The target is a bacterial IAA acetyltransferase: MDIVHVRSHKKIWLPLLLVGDESEAMIDRYLERGELFVLHDPDARGLCVVTRESGGVAEIKNLAVAAAWRRRGYGKALIEFVCARYASSCHSLQLGTGEVPSTLAFYRACGFVPFDRIPAFFTRNYPRPIVEEGVLLRDMVYLRRRLSAGR

The starting minibinder is: MTLQEKFAKAFGELVDFNDDDESEEYIAYRKRVKLAGSALAQIAEQQYKKGLLATEEEAVEFFKKYLKRFLKLDKKAREEKKQ

Co-folded model of the target and the binder:
Amino acid sequence: MDIVHVRSHKKIWLPLLLVGDESEAMIDRYLERGELFVLHDPDARGLCVVTRESGGVAEIKNLAVAAAWRRRGYGKALIEFVCARYASSCHSLQLGTGEVPSTLAFYRACGFVPFDRIPAFFTRNYPRPIVEEGVLLRDMVYLRRRLSAGR
Amino acid sequence: MTLQEKFAKAFGELVDFNDDDESEEYIAYRKRVKLAGSALAQIAEQQYKKGLLATEEEAVEFFKKYLKRFLKLDKKAREEKKQ
């Protein structure tokens, strides 16, 4: 298994990036300034995009695993890679996501806890309503995990 | 014809693999194109089911749009490596 930092031609990865974020316009807000990591085992199976925010915070802007390879630990592997990579320069890792039970359960299992919310994010920023697992996406829920050794 | 069969038909109309080319570069290219097609078929179906794409025809047009774009971007990247 190998996770590669992709520095050029990032939009070649739109087929997987669109798995993690349904709108190219939204992806364009972060793709250039973000760091793109692609997981291979042995071929490409998942990716994430991480940005550095102010105050020693890293943020996952996109996390995607190709559907044929889901539930095999690749999502967690990408998160653990990001945690290890950013721990020396950042004290926390955060992300925003829709309030979907399976998605929240996944991030909770990866050590994330809810801490904030952006009201009406999905209804304001996407051109059509998004329904996922029977849930109309409205607010973005923000989750975070500590990166430094803290016990 | 199922939605996934419509995507497979569109894929075959846009992609013409040379089955006789066994170079490592071509094999890697074929894998990238197959991954892109598979991912786009899933995304288009998911967006149709979520209501982001209103009809099966919109889902097929979405699939074609992004597959064509992937092929164009991949070709550009391959040409720049030859410099």

All structures and binding outcomes here are computed predictions, not measurements.

The first step, p.Ala77Ile, is predicted to improve binding. In helix 3 of the binder, Ala77 touches target His9, whereas isoleucine also reaches target Ile12. The larger branched side chain probably helps by covering more nonpolar surface. This variant becomes the parent sequence, on which further substitutions are made and judged.

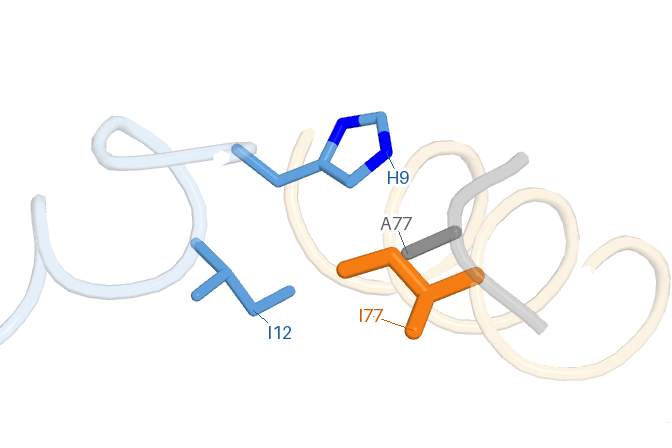
Binder p.Ala77Ile beside target His9 and Ile12, with the old side chain gray, the new one orange and target residues blue. Throughout, dashed lines are the polar contacts of just the one model drawn; a bond that most other predictions lack is treated as absent in the text.

The substitution p.Tyr66Lys leaves predicted binding about the same. In helix 3, tyrosine lies against target Leu14, Leu18 and Glu24 and hydrogen-bonds to that glutamate. Lysine instead forms a salt bridge with Glu24, which may offset the lost ring packing. The parent sequence keeps tyrosine.

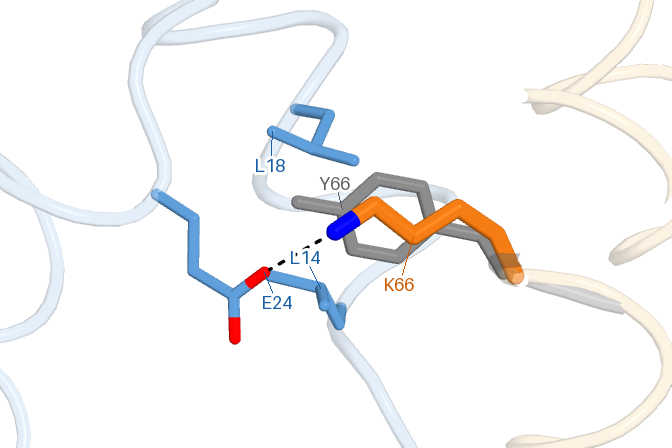
Binder p.Tyr66Lys with target Leu14, Leu18 and Glu24.

In binder helix 2, p.Lys50Trp has little effect on modelled binding. Lysine's salt bridges to target Glu22 and Glu132 give way to ring contacts with Glu22, Ile130, Val131 and Glu132, and either residue hydrogen-bonds to the Val131 backbone. The charge seems dispensable, but tryptophan offers no clear gain and is not kept.

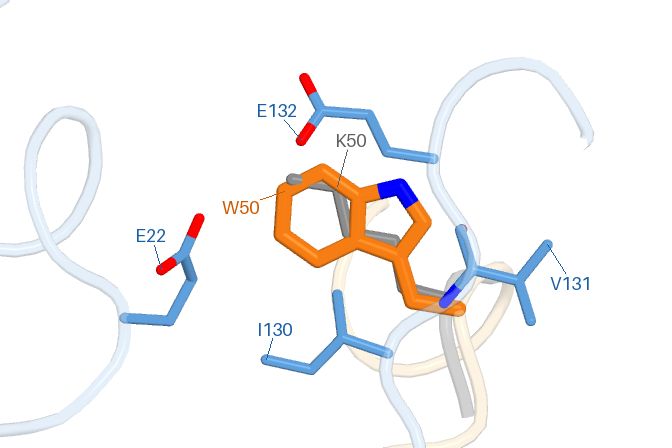
Binder p.Lys50Trp with target Glu22, Ile130, Val131 and Glu132.

Pairing p.Ala36Glu with p.Phe62Tyr greatly weakens predicted affinity. Binder position 36, in helix 2, still meets target Pro15, and position 62, in helix 3, still grazes target Leu18, but binder Lys50 and Leu52 lose packing contacts. A carboxylate against a nonpolar proline ring could be costly, although neither substitution is tested alone. Both are discarded.

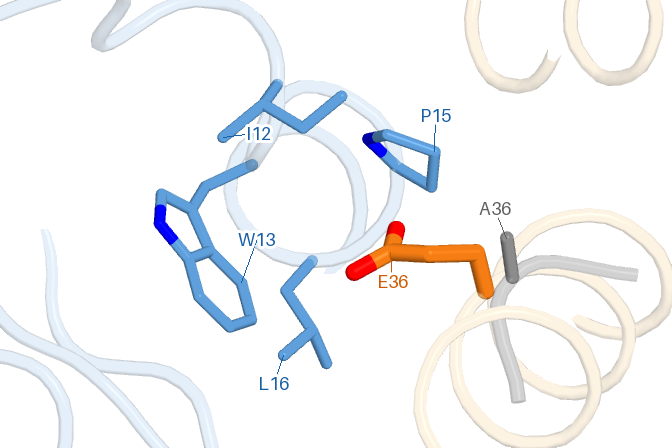
Binder p.Ala36Glu with target Ile12, Trp13, Pro15 and Leu16.

With p.Leu40His and p.Arg69Ala, the binder is expected to bind about as tightly as before. Histidine in helix 2 keeps leucine's contact with target Pro15 and adds Leu14. Removing the helix 3 arginine gives up a salt bridge to target Glu24, but also takes a positive charge away from target Lys11, so the effects may cancel. The parent sequence stands.

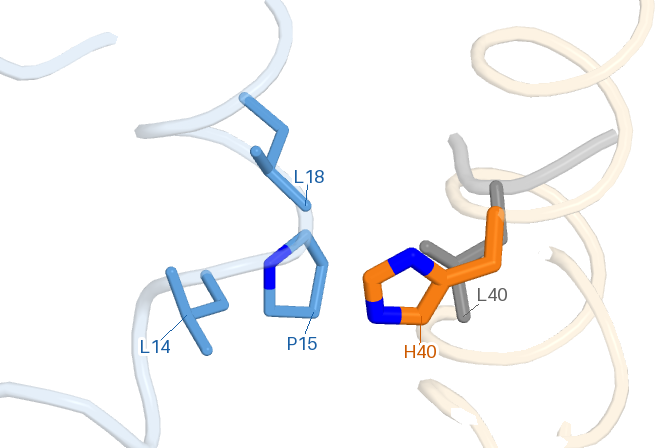
Binder p.Leu40His with target Leu14, Pro15 and Leu18.

The variant carrying p.Ala54Tyr and p.Glu58Asp is predicted to bind about equally well. At binder loop position 54, tyrosine rests against target Arg128, which alanine only brushes. In helix 3, the shorter aspartate loses glutamate's salt bridge to the same arginine. New packing may balance lost charge pairing, and neither substitution is carried forward.

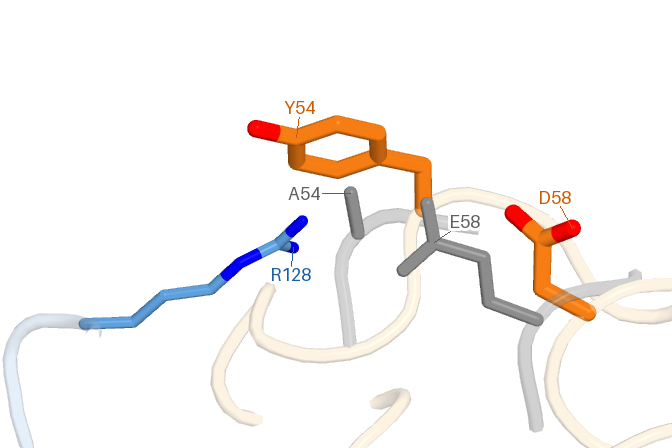
Binder p.Ala54Tyr and p.Glu58Asp with target Arg128.

Together, p.Leu40Phe and p.Leu73Lys make a weaker binder in the prediction. Phenylalanine adds target Leu14 to the Pro15 contact, while lysine in helix 3 touches target Lys11 and Ile12, as leucine does. The contacts alone do not explain the decline. Repulsion from Lys11 or crowding by the ring is plausible, and the pair is dropped.

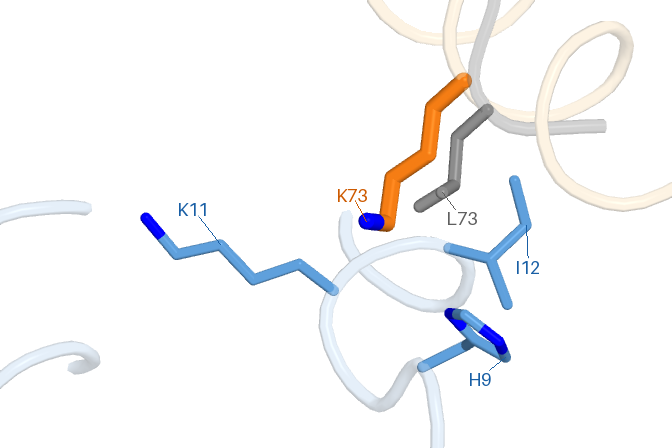
Binder p.Leu73Lys with target His9, Lys11 and Ile12.

In binder helix 3, p.Glu58Asp with p.Asp74Glu leaves computed binding essentially as it is. Shortening residue 58 again breaks the salt bridge to target Arg128, while lengthening residue 74 turns a glancing contact with target Ile12 into a fuller one. This suggests that the bridge is not essential. The parent sequence is unchanged.

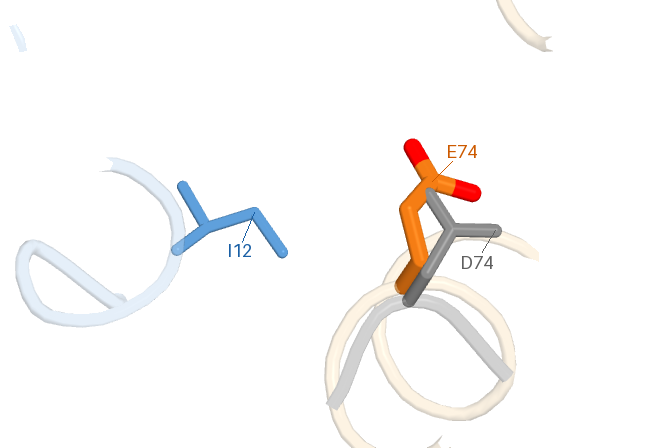
Binder p.Asp74Glu with target Ile12.

Combining p.Tyr66Lys with p.Arg69Asn makes little difference to predicted affinity. Binder Lys66 again trades tyrosine's packing for a salt bridge to target Glu24. Binder Asn69 has no lasting contact, losing both arginine's bridge to Glu24 and its like-charge approach to target Lys11. Lysine may simply take over as the glutamate's partner. Neither substitution is kept.

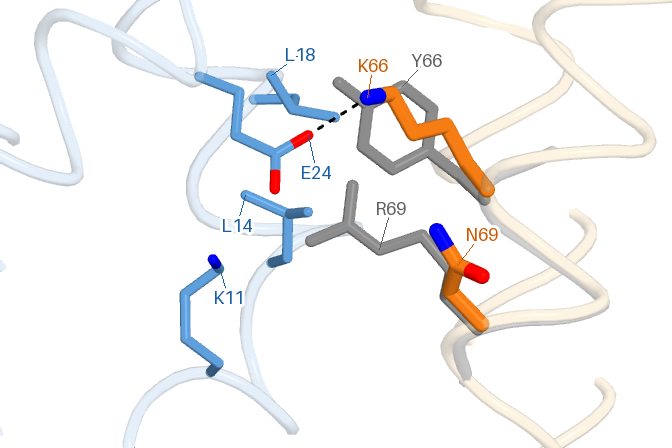
Binder p.Tyr66Lys and p.Arg69Asn with target Lys11, Leu14, Leu18 and Glu24.

With p.Phe70His, the binder is modelled as binding about as tightly as the parent sequence. The helix 3 phenylalanine covers target Ile12 and Pro15. Histidine lets go of Pro15 but stays against Ile12 and hydrogen-bonds to its backbone, so a polar bond may compensate for reduced nonpolar contact. Phenylalanine stays.

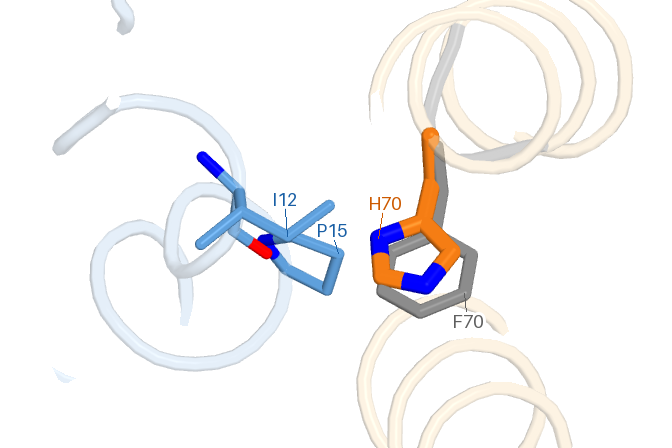
Binder p.Phe70His with target Ile12 and Pro15.

The variant with p.Leu35Ile and p.Leu40Gly is predicted to bind far worse. In helix 2 of the parent sequence, Leu35 skims target Asp43 and Ala44, and Leu40 sits against target Pro15. The variant cannot be placed reliably on the target, so its contacts are unknown. Glycine removes a side chain and tends to destabilize helices, making it a suspect, though its effect is not isolated. The pair is rejected.

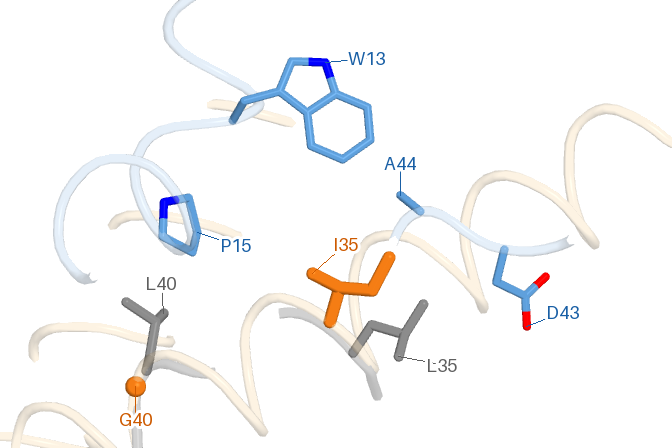
Binder p.Leu35Ile and p.Leu40Gly with target Trp13, Pro15, Asp43 and Ala44.

Together, p.Ala39Leu and p.Lys50Asn make a stronger binder in the prediction. In helix 2, Ala39 reaches only target Pro15, while leucine extends to Leu16 and Ala66 as well. Binder Asn50 gives up lysine's salt bridges but retains the backbone-to-backbone hydrogen bond with target Val131. Better filling of a nonpolar patch is a reasonable explanation, but the credit belongs to the pair. Both enter the parent sequence, joining Ile77.

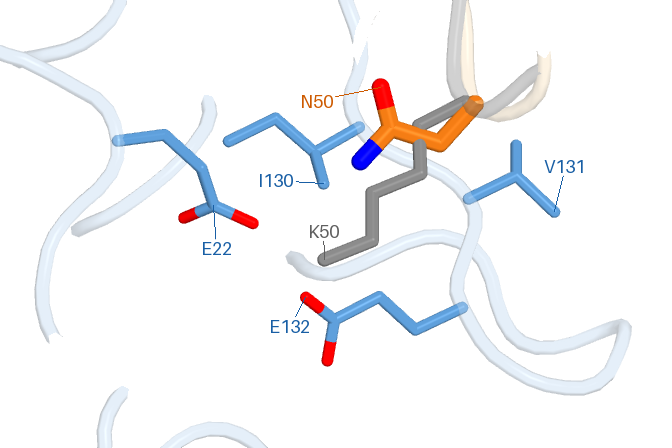
Binder p.Lys50Asn with target Glu22, Ile130, Val131 and Glu132.

On this new parent sequence, p.Ala54Asp with p.Asp74Tyr leaves modelled binding about level. Binder Asp54 gains a salt bridge to target Arg128 as binder Glu58 loses its own, which looks like an exchange of partners. Binder Tyr74 lies against target Ile12, which aspartate hardly reaches, and binder Arg32 picks up contacts with target Ile12 and Trp13. Added contacts evidently need not improve the prediction, and the pair is set aside.

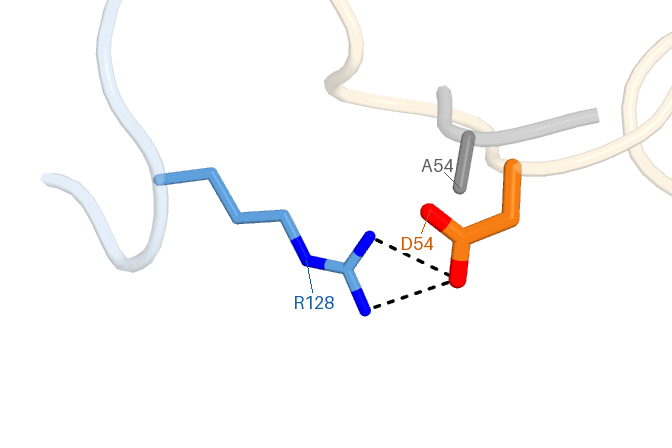
Binder p.Ala54Asp with target Arg128.

Pairing p.Ala36Val with p.Leu73Tyr lowers predicted affinity. Valine keeps alanine's contact with target Pro15, and tyrosine keeps leucine's contacts with target His9, Lys11 and Ile12 while adding a hydrogen bond to His9. However, binder Phe70 loses touch with Pro15. Extra bulk at either position may disturb the fit, and neither substitution is retained.

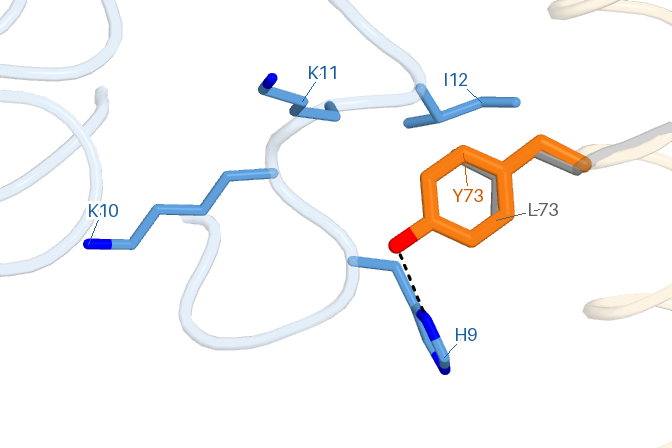
Binder p.Leu73Tyr with target His9, Lys10, Lys11 and Ile12.

With p.Ile43Ala and p.Gln47Ala, the binder is expected to bind more tightly. In helix 2, residue 43 releases target Pro15 but keeps Leu18 and Val19, and residue 47 still touches target Glu22 without its former hydrogen bond to that residue's backbone. Nearby, binder Gln42 and Gln46 gain hydrogen bonds to the backbones of target Ala67 and Val19, respectively. Small, helix-favoring alanines may let the helix settle so that these neighbors engage. Both substitutions join the parent sequence.

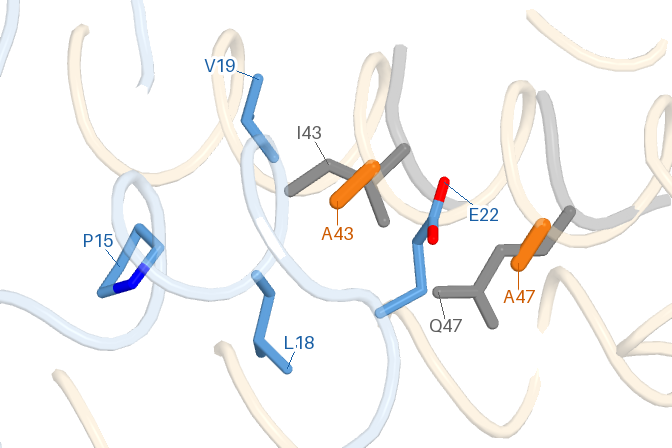
Binder p.Ile43Ala and p.Gln47Ala with target Pro15, Leu18, Val19 and Glu22.

The variant with p.Gly51Ser and p.Leu73Val is predicted to bind about the same. In the binder loop, where glycine makes only faint contact, serine forms a backbone hydrogen bond to target Arg128 as binder Leu52 loses its own. The shorter valine keeps target Ile12 but no longer reaches Lys11. These look like minor rearrangements, and the parent sequence stands.

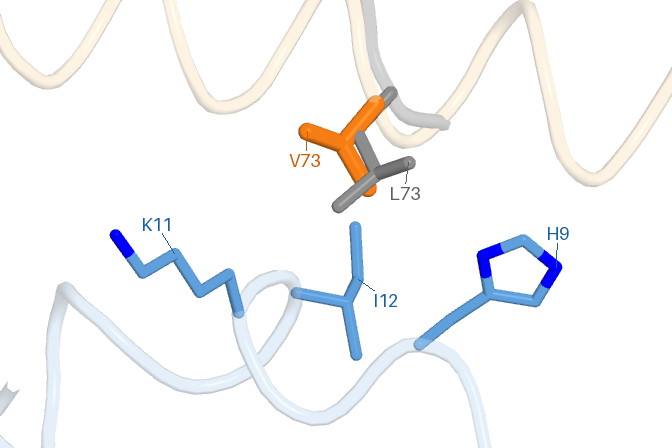
Binder p.Leu73Val with target His9, Lys11 and Ile12.

The step combining p.Gln42Glu and p.Leu52Arg yields a roughly equal binder in the prediction. Glutamate preserves glutamine's contacts with target Val19 and Ala67 and adds a salt bridge to target Arg70. In the loop, arginine keeps target Tyr126 but loses leucine's contacts with Glu22, Pro127 and Ile130, and the backbone bond to target Arg128 passes to binder Gly51. Gain and loss may cancel, and neither substitution is adopted.

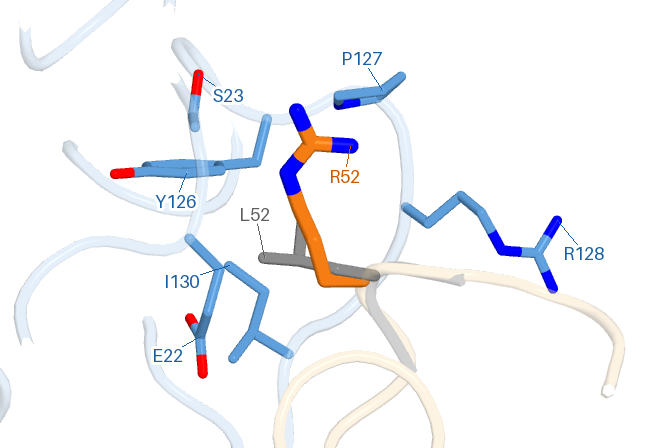
Binder p.Leu52Arg with target Glu22, Ser23, Tyr126, Pro127, Arg128 and Ile130.

The best design of the series carries p.Ala39Leu, p.Ile43Ala, p.Gln47Ala, p.Lys50Asn and p.Ala77Ile, and is predicted to bind far better than the start, with a confidently modelled interface. Its sequence is: MTLQEKFAKAFGELVDFNDDDESEEYIAYRKRVKLAGSLLAQAAEQAYKNGLLATEEEAVEFFKKYLKRFLKLDKKIREEKKQ

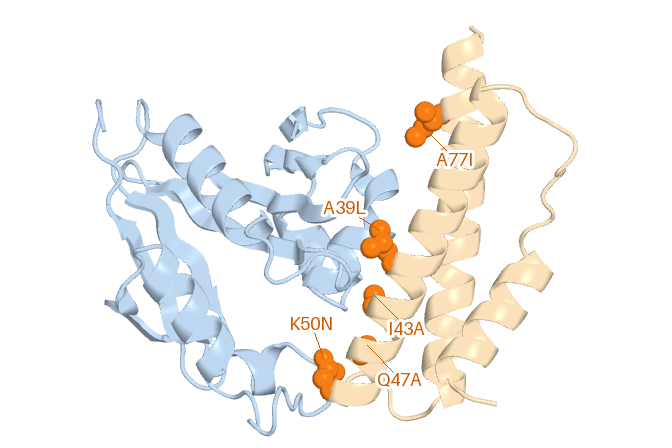
The whole final complex, with the target pale blue, the binder pale orange and side chains that differ from the start as orange spheres.

The predictions favor a binder that covers the target's nonpolar stretch from Ile12 to Val19 with side chains of fitting size. Isoleucine at binder position 77 is the only gain shown in isolation. Leu39 is favored together with Asn50, and Ala43 together with Ala47. Binder Ala36, Leu40 and Phe70 surround target Pro15, while binder Tyr66 and Leu73 extend the packing and Leu52 meets the target loop around Ile130. Binder Gln42, Gln46 and Asn50 supply hydrogen bonds to the target backbone, whereas the salt bridges from positions 50, 58 and 69 appear replaceable.

The predictions disfavor variants with a larger or charged residue at binder position 36, glycine or phenylalanine at 40, or lysine or tyrosine at 73. Each warning comes from paired substitutions, so the individual causes remain uncertain, and p.Leu35Ile and p.Phe62Tyr share the suspicion.